The target is a bacterial methylated-DNA--protein-cysteine methyltransferase: MLVKGFYHSPLGKITILGDDQAILGVWFDRQKHFGANYDLNDVPEQDTPVVEQAKNWLDEYFSGRRPAISQLSLAPDVTDFRQQVLNVLQTIPYGKTMTYKEIAEEISRKHDGKFVSPRAVGGAVGHNPISIIIPCHRVVGSDGNLTGYAGGIDRKIQLLNSEGVSCDGKKQTLKA

The starting design is a 78-residue minibinder: SIENMTPAEIAADRARRRRQHPRMRQDIANARAVFEAAGGGSPELLEEVLTLEDDLAMQLMFSRELDAAQDETLRRQQ

The two are predicted to dock like this:
Amino acid sequence: MLVKGFYHSPLGKITILGDDQAILGVWFDRQKHFGANYDLNDVPEQDTPVVEQAKNWLDEYFSGRRPAISQLSLAPDVTDFRQQVLNVLQTIPYGKTMTYKEIAEEISRKHDGKFVSPRAVGGAVGHNPISIIIPCHRVVGSDGNLTGYAGGIDRKIQLLNSEGVSCDGKKQTLKA
Amino acid sequence: SIENMTPAEIAADRARRRRQHPRMRQDIANARAVFEAAGGGSPELLEEVLTLEDDLAMQLMFSRELDAAQDETLRRQQ
């Protein structure tokens, strides 16, 4: 049974989708790809243990603590390739970044050096259905540019700043 | 690891992977239809089509890689 919950963050309203076992989605209001392929209008609001665990995790995160992703059961409904990308994202430490190229190279290395499309990596990052918890905001361009966040550049900068990563808001890049 | 998979586990894994392909092709078709309905000139909509096509290409390439490794495992068990 699918349920949803709402969390009021410093960056705006967040919608949480879960089933009996796992978190299926976390979206900022008006982000790109909101709700993924789910029809959230048909999902009842209920503060189940899974939804409450996600809210508690977000409380810790927004208080400046570094809650472990492993405290949560996550079940994003994505392709196998996109899941490989999301798995790499989950390894990016709090306050650190990876480039799209570095992610592609990591997956390539695990597959005997086979080519990994940077566009496909970008697609997986941009369609991440579990914002914040799977940290797609920690992915940047090779020159440090911050464009390409489904939640918008302003939210990306605020998340990175809260993690101690210095950003130049006018240039929309990491600071050198 | 792949070399330790049973024939039944290999068959189940292949069936699971292959169920994704028609869904991915439908997503591409839907995105192409949206791009064409908008006049066929939107760079953003075209980029979505190309992104989904590249996602399918990655899925198929890695699926073939895994099929080859699983075929070797089955052969060694003969």
């Amino acid at each position: 049974m699918l349920v949803k919950g709402f969390y009021h963050s410093p960056l705006g309203k967040i919608t949480i989708l879960g089933d009996d076992q796992a978190i299926l989605g976390v979206w900022f209001d008006r982000q790109k790809h909101f709700g993924a392929n789910y029809d959230l209008n048909d999902v009842p609001e209920q503060d189940t243990p899974v939804v409450e665990q996600a809210k508690n995790w977000l409380d810790e995160y927004f208080s400046g603590r570094r809650p472990a992703i492993s405290q949560l059961s996550l079940a994003p409904d994505v392709t196998d390739f996109r899941q490989q990308v999301l798995n790499v994202l989950q390894t990016i430490p709090y306050g650190k970044t990876m480039t799209y190229k570095e992610i592609a190279e990591e997956i390539s290395r695990k597959h005997d050096g086979k080519f990994v499309s940077p566009r496909a990596v970008g697609g997986a990052v941009g369609h991440n259905p579990i914002s914040i918890i799977i940290p797609c905001h920690r992915v940047v361009g090779s020159d440090g540019n911050l464009t390409g966040y489904a939640g918008g550049i302003d939210r990306k900068i605020q998340l990175l700043n809260s993690e101690g990563v210095s950003c130049d808001g006018k240039k929309q890049t990491l600071k050198a | 690891s792949i070399e330790n998979m049973t024939p039944a586990e290999i068959a189940a894994d292949r069936a699971r992977r292959r169920r994704q392909h028609p869904r991915m092709r439908q997503d591409i078709a839907n995105a192409r239809a949206v791009f064409e309905a908008a006049g066929g000139g939107s760079p953003e909509l075209l980029e979505e089509v190309l992104t989904l096509e590249d996602d399918l290409a990655m899925q198929l390439m890695f699926s073939r890689e895994l099929d080859a490794a699983q075929d070797e495992t089955l052969r060694r068990q003969q």

The site includes the target's Asp77 to Gln84, which run from a loop into a helix, its Ile107, a loop bearing His111 and Lys114 to Ser117, and the helical Arg119 and Ala120. The binder lays its second helix across this surface, while its first helix reaches the target's Thr79 and Asp80. All structures and binding changes here are computational predictions, not observations. Each variant is compared with the parent sequence, the best design up to that point.

What happens with Arg16Lys in the binder's first helix and Asp54Ser in its second?

Prediction: The pair is neutral, and the parent stays. Ser54 rests against the target's Arg119 and Ala120 but lacks aspartate's salt bridge to Arg119 and hydrogen bond to Ser117. Residue 16 moves its salt bridge from the target's Asp80 to Asp77, and the binder's Arg17 pairs with Asp80 instead. Gains and losses may cancel.

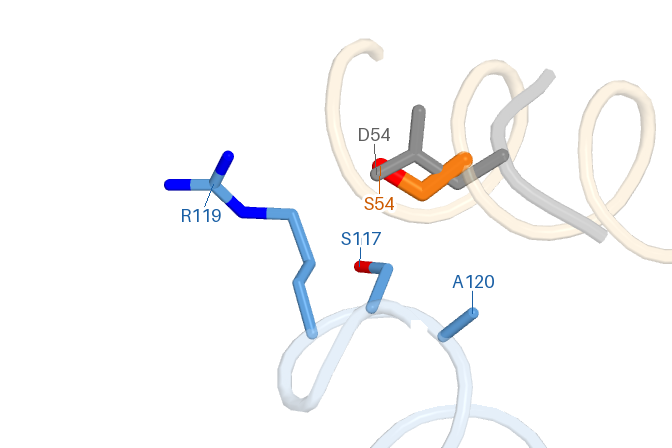
Asp54Ser beside Ser117, Arg119 and Ala120, with the old side chain gray, the new one orange and the target's residues blue. Only one of the repeated predictions is pictured each time, with dashes for its possible hydrogen bonds; only those that persist from model to model count as bonds in the text.

How does the design fare with Pro22Ala, Glu48Phe and Asp54Glu?

Prediction: The modelled interface improves, and this variant becomes the parent. Glu54 keeps the hydrogen bond to the target's Ser117 and the salt bridge to Arg119, and its longer chain now lies against that arginine. Neither Ala22 nor Phe48 holds a steady target contact, although alanine generally suits a helix better than proline. The credit cannot be divided among the three.

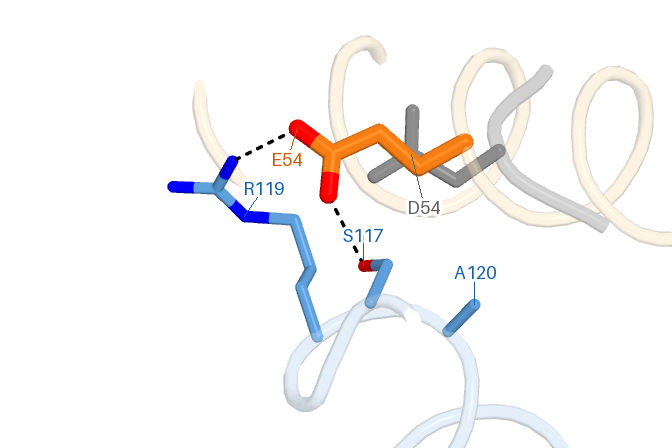
Asp54Glu with the target's Ser117, Arg119 and Ala120.

What follows from Gln20Asn, Asp55Tyr and Phe62Asn?

Prediction: The combination is strongly deleterious, leaving no reliable bound structure. In the parent, Gln20 only grazes the target, but Asp55 pairs with the target's Arg82, and Phe62 nestles among its Phe81, Gln84, Ile107 and His111. Losing both a charge and a large nonpolar surface is a plausible cause.

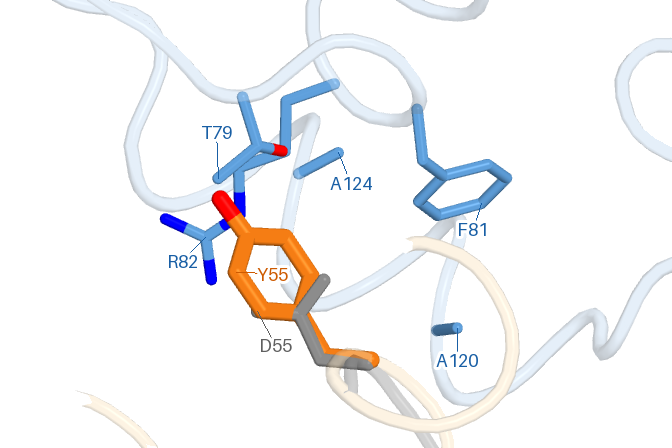
Asp55Tyr, overlaid on the parent's pose, near the target's Thr79, Phe81 and Arg82.

What about Leu50Phe, Glu54Lys and Gln59Glu together?

Prediction: The modelled interface deteriorates sharply, and the binder cannot be placed with confidence. The parent's Leu50 and Glu54 both touch the target's Arg119, while Gln59 hydrogen-bonds to Asp80 and to the backbone of Asp80 and Phe81. Lys54 and Glu59 would each face a like charge, so repulsion may contribute.

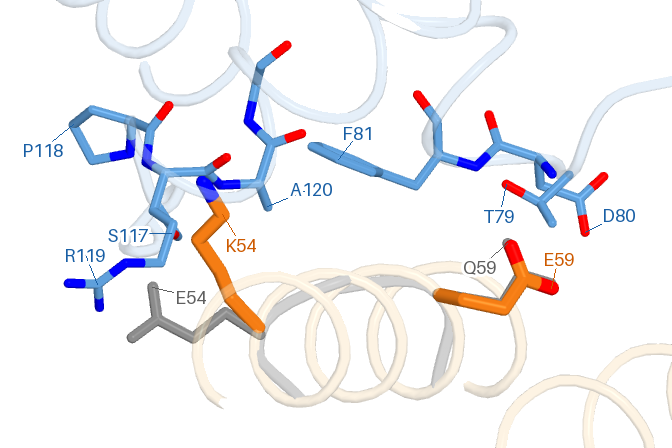
Glu54Lys and Gln59Glu, overlaid on the parent's pose, near the target's Asp80, Phe81, Ser117 and Arg119.

What does Glu54Ser do on its own?

Prediction: It is deleterious. Serine touches the target's Arg119 and Ala120 but forms neither the salt bridge nor the hydrogen bond to Ser117. Since Asp54Ser was tolerated alongside Arg16Lys, glutamate's reach may matter as well as its charge.

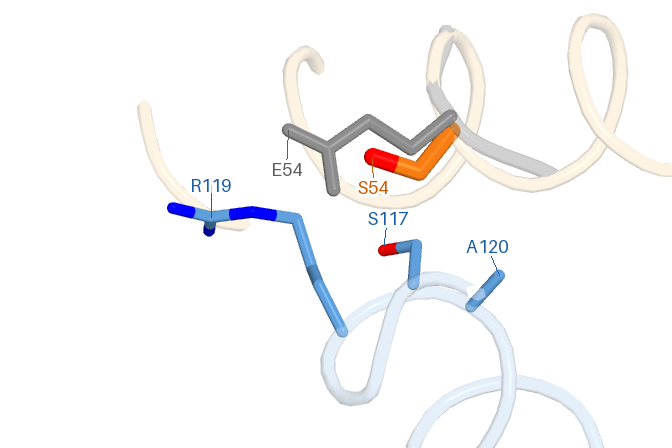
Glu54Ser with the target's Ser117, Arg119 and Ala120.

And Glu65Leu, farther along the second helix?

Prediction: This mutation is beneficial and is carried forward. Glu65 had a hydrogen bond to the target's His111 and a salt bridge to Lys114, whereas Leu65 simply leans on Lys114. The contacts do not readily explain the gain, though exposed polar pairs can be worth little, and leucine can cover a lysine's hydrocarbon stem.

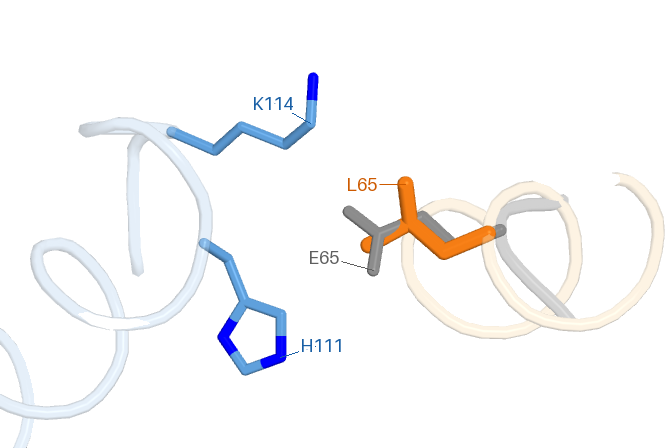
Glu65Leu with the target's His111 and Lys114.

How do Gln59Arg and Met61Tyr affect the complex?

Prediction: They are highly deleterious, and no dependable pose emerges. Arginine might seem a natural partner for the target's Asp80, but it may be too long to reproduce Gln59's backbone hydrogen bonds. Tyr61 also puts a rigid ring where flexible methionine met the target's Lys114. Either could be responsible.

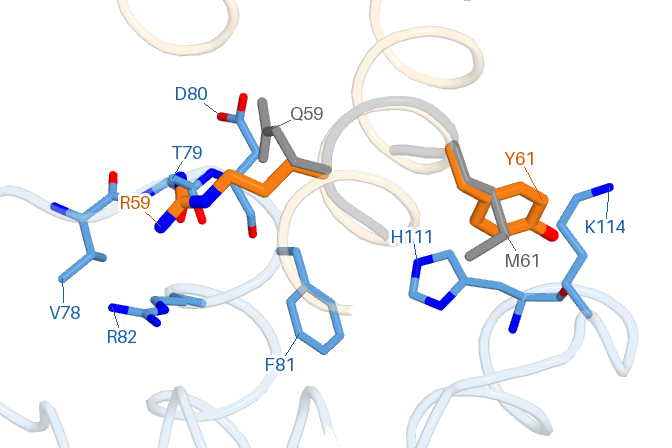
Gln59Arg and Met61Tyr, overlaid on the parent's pose, near the target's Asp80, Phe81 and Lys114.

What does Glu54Ser do now that the parent carries Leu65?

Prediction: The modelled interface deteriorates greatly. The bonds to the target's Ser117 and Arg119 disappear again, and the binder's Glu47 also stops packing against Arg119. A new contact between the binder's Met58 and the target's Ala120 evidently does not compensate.

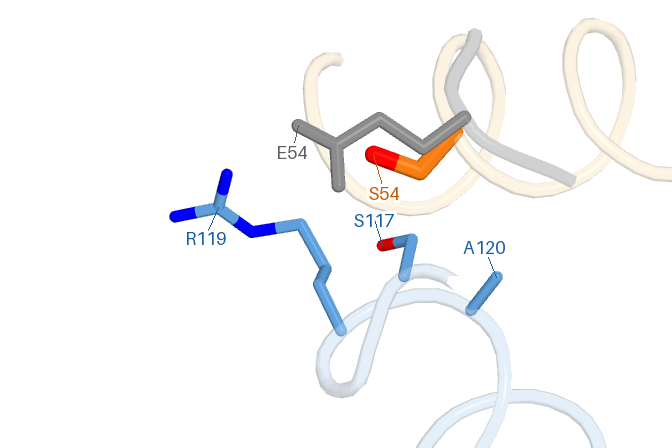
Glu54Ser in the Leu65 background, with the target's Ser117, Arg119 and Ala120.

What is the effect of Met58Trp, in the middle of the interface?

Prediction: It is severely deleterious, with no trustworthy binding arrangement. Met58 fits against the target's Phe81, Val116 and Ser117. Tryptophan is also hydrophobic, but its broad, stiff ring probably cannot fit the same space.

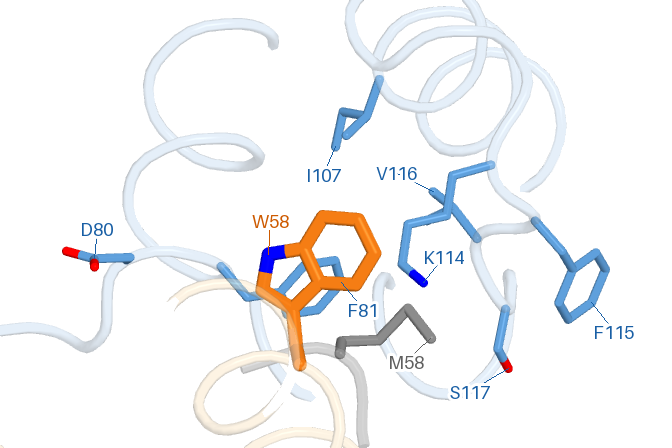
Met58Trp amid target residues including Phe81, Val116 and Ser117.

How does Met61Arg fare?

Prediction: The modelled interface becomes much poorer. Arg61 gives up methionine's contact with the target's Lys114 for a hydrogen bond to the backbone of Phe115, and the binder's Phe62 loses touch with the target's Ile107. These modest shifts do not clearly account for so large a drop.

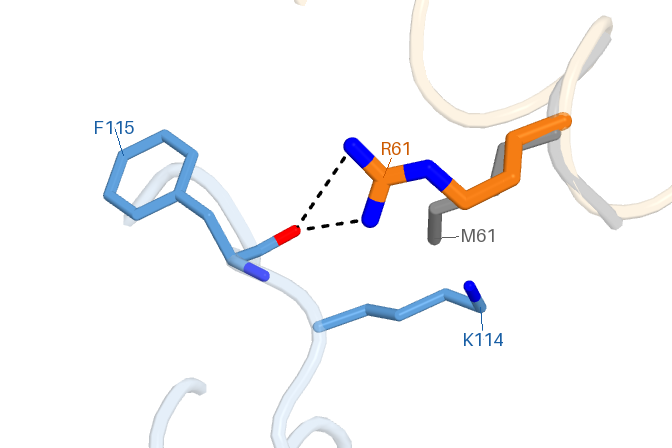
Met61Arg with the target's Lys114 and Phe115.

What comes of Glu47Trp, Gln59Tyr and Leu66Tyr?

Prediction: Together they are strongly deleterious, and the binder's placement becomes uncertain. Aromatic rings replace Glu47's salt bridge to the target's Arg119, Gln59's hydrogen-bonding amide and the leucine resting on the target's Asp80. Crowding and lost polar bonds are both possible causes.

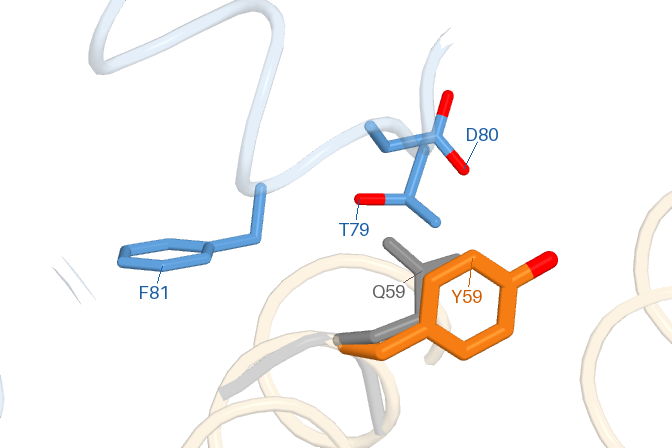
Gln59Tyr, overlaid on the parent's pose, with the target's Thr79, Asp80 and Phe81.

What if the mutations are Gln20His, Glu54Gln and Gln59Glu?

Prediction: The modelled interface suffers heavily. His20 gains a hydrogen bond to the target's Asp77, but Gln54, while still bonded to Ser117, cannot form the salt bridge to Arg119. Glu59 keeps its backbone bonds yet sets a negative charge beside the target's Asp80. The binder's Glu47, Leu50 and Leu66 also lose packing. Similar shape seems a poor substitute for suitable charge.

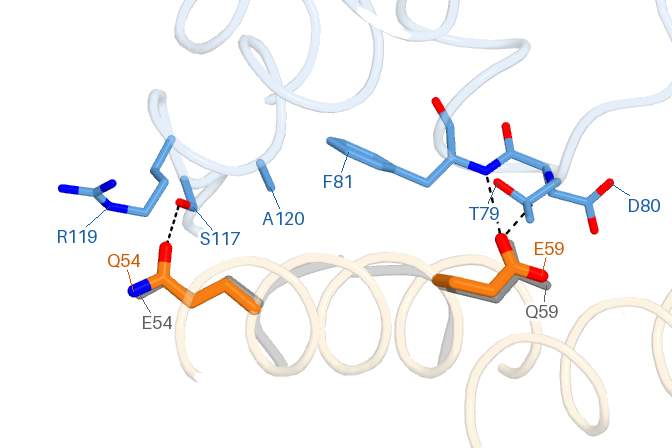
Glu54Gln and Gln59Glu with the target's Asp80, Phe81, Ser117 and Arg119.

How does the binder respond to Glu54Asp, Gln59Asp and Phe62Leu?

Prediction: The set is very deleterious and yields no convincing pose. Asp54 was workable in the starting design, so suspicion falls more on the other two. Asp59 would bring a shorter, acidic side chain to the target's Asp80, and Leu62 would offer less surface to its Phe81, Ile107 and His111.

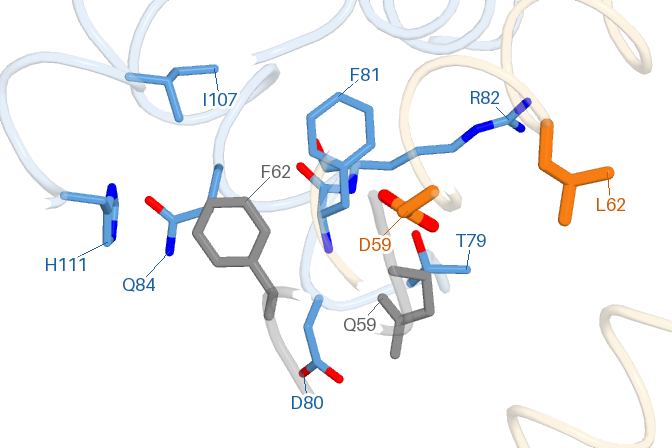
Gln59Asp and Phe62Leu, overlaid on the parent's pose, near the target's Asp80, Phe81, Ile107 and His111.

What does Leu50Glu do beside the target's Arg119?

Prediction: The modelled interface deteriorates markedly. Glu50 forms a salt bridge to Arg119, but leucine's packing against it is lost, as is that of the binder's Glu47. With Glu47 and Glu54 already nearby, this arginine may need nonpolar cover more than another acid.

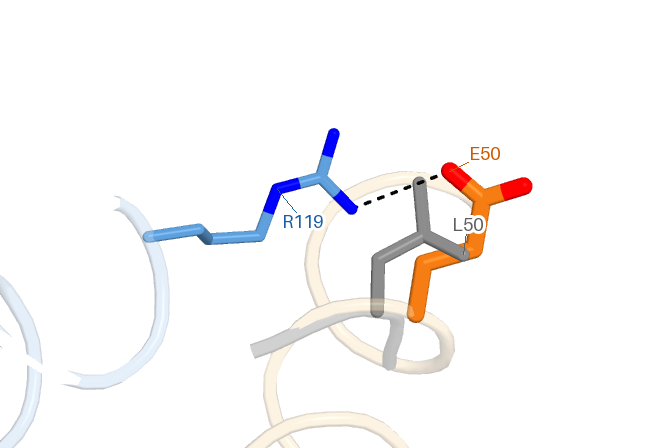
Leu50Glu with the target's Arg119.

What happens when Phe48Glu is combined with Met61Arg?

Prediction: The pair is beneficial and gives the new parent. Arg61 again bonds to the backbone of the target's Phe115. The binder's Gln20 gains a backbone hydrogen bond to the target's Val78, and Glu54 and Met58 reach its Ala120, while some packing against Ile107, Ser117 and Arg119 is lost. Met61Arg alone was strongly deleterious, so its effect depends on position 48. Neither residue there contacts the target steadily, and the reversal remains unexplained.

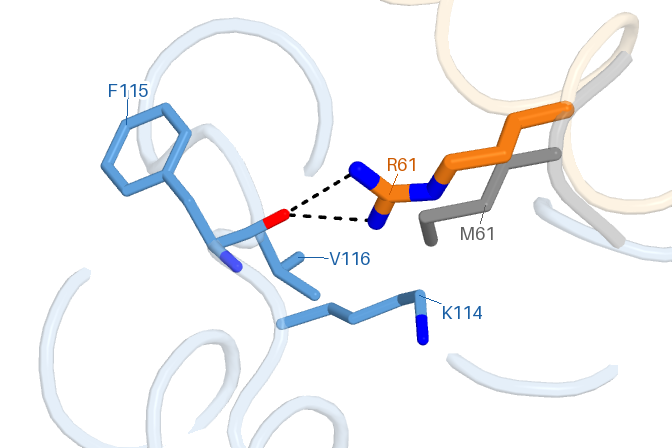
Met61Arg in the variant with Phe48Glu, beside the target's Lys114, Phe115 and Val116.

What is the outcome of Leu66Val?

Prediction: It is neutral, and the parent is retained. Leucine rests on the target's Asp80, which the shorter valine only brushes, suggesting that this contact contributes little.

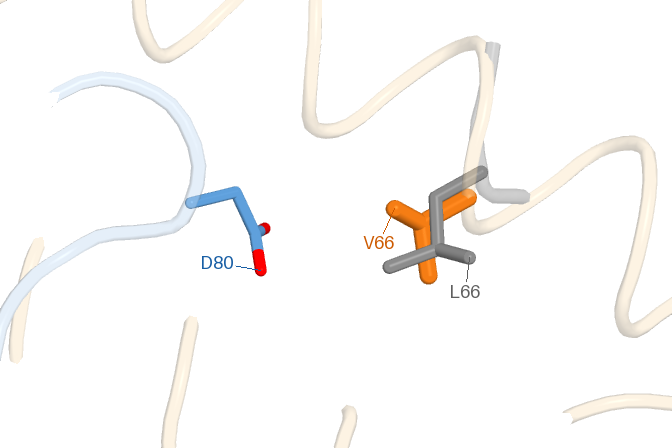
Leu66Val with the target's Asp80.

The best design overall carries Pro22Ala, Asp54Glu, Met61Arg and Glu65Leu, with position 48 back at glutamate: SIENMTPAEIAADRARRRRQHARMRQDIANARAVFEAAGGGSPELLEEVLTLEEDLAMQLRFSRLLDAAQDETLRRQQ

Its modelled interface is confidently placed and predicted to be far better than that of the start.

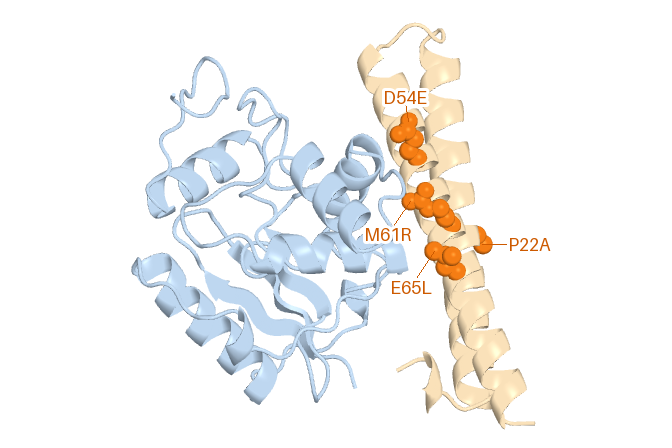
The final complex, with the target pale blue, the binder pale orange and side chains that differ from the start as orange spheres.

Against this target, the predictions favor a helix with a nonpolar center flanked by well-matched polar groups. At the center, they favor flexible Met58 and aromatic Phe62 against the target's Phe81 and its neighbors. Around the target's Arg119, they favor glutamate at binder position 54, which also bonds to Ser117, and nonpolar leucine at 50. Gln59 offers a neutral amide to the target's Asp80 and the adjoining backbone, and Glu47 and Asp55 pair with its Arg119 and Arg82. Support for 47, 55, 59 and 62 is less direct, since they were changed only in combinations.

Toward the edge, the predictions favor leucine over glutamate at 65, accept valine at 66, and favor Arg61 only alongside Glu48. They argue against tryptophan at 58, loss of the acid at 54, an extra acid at 50, and charged or bulky residues at 59. A new salt bridge alone does not ensure a better modelled interface.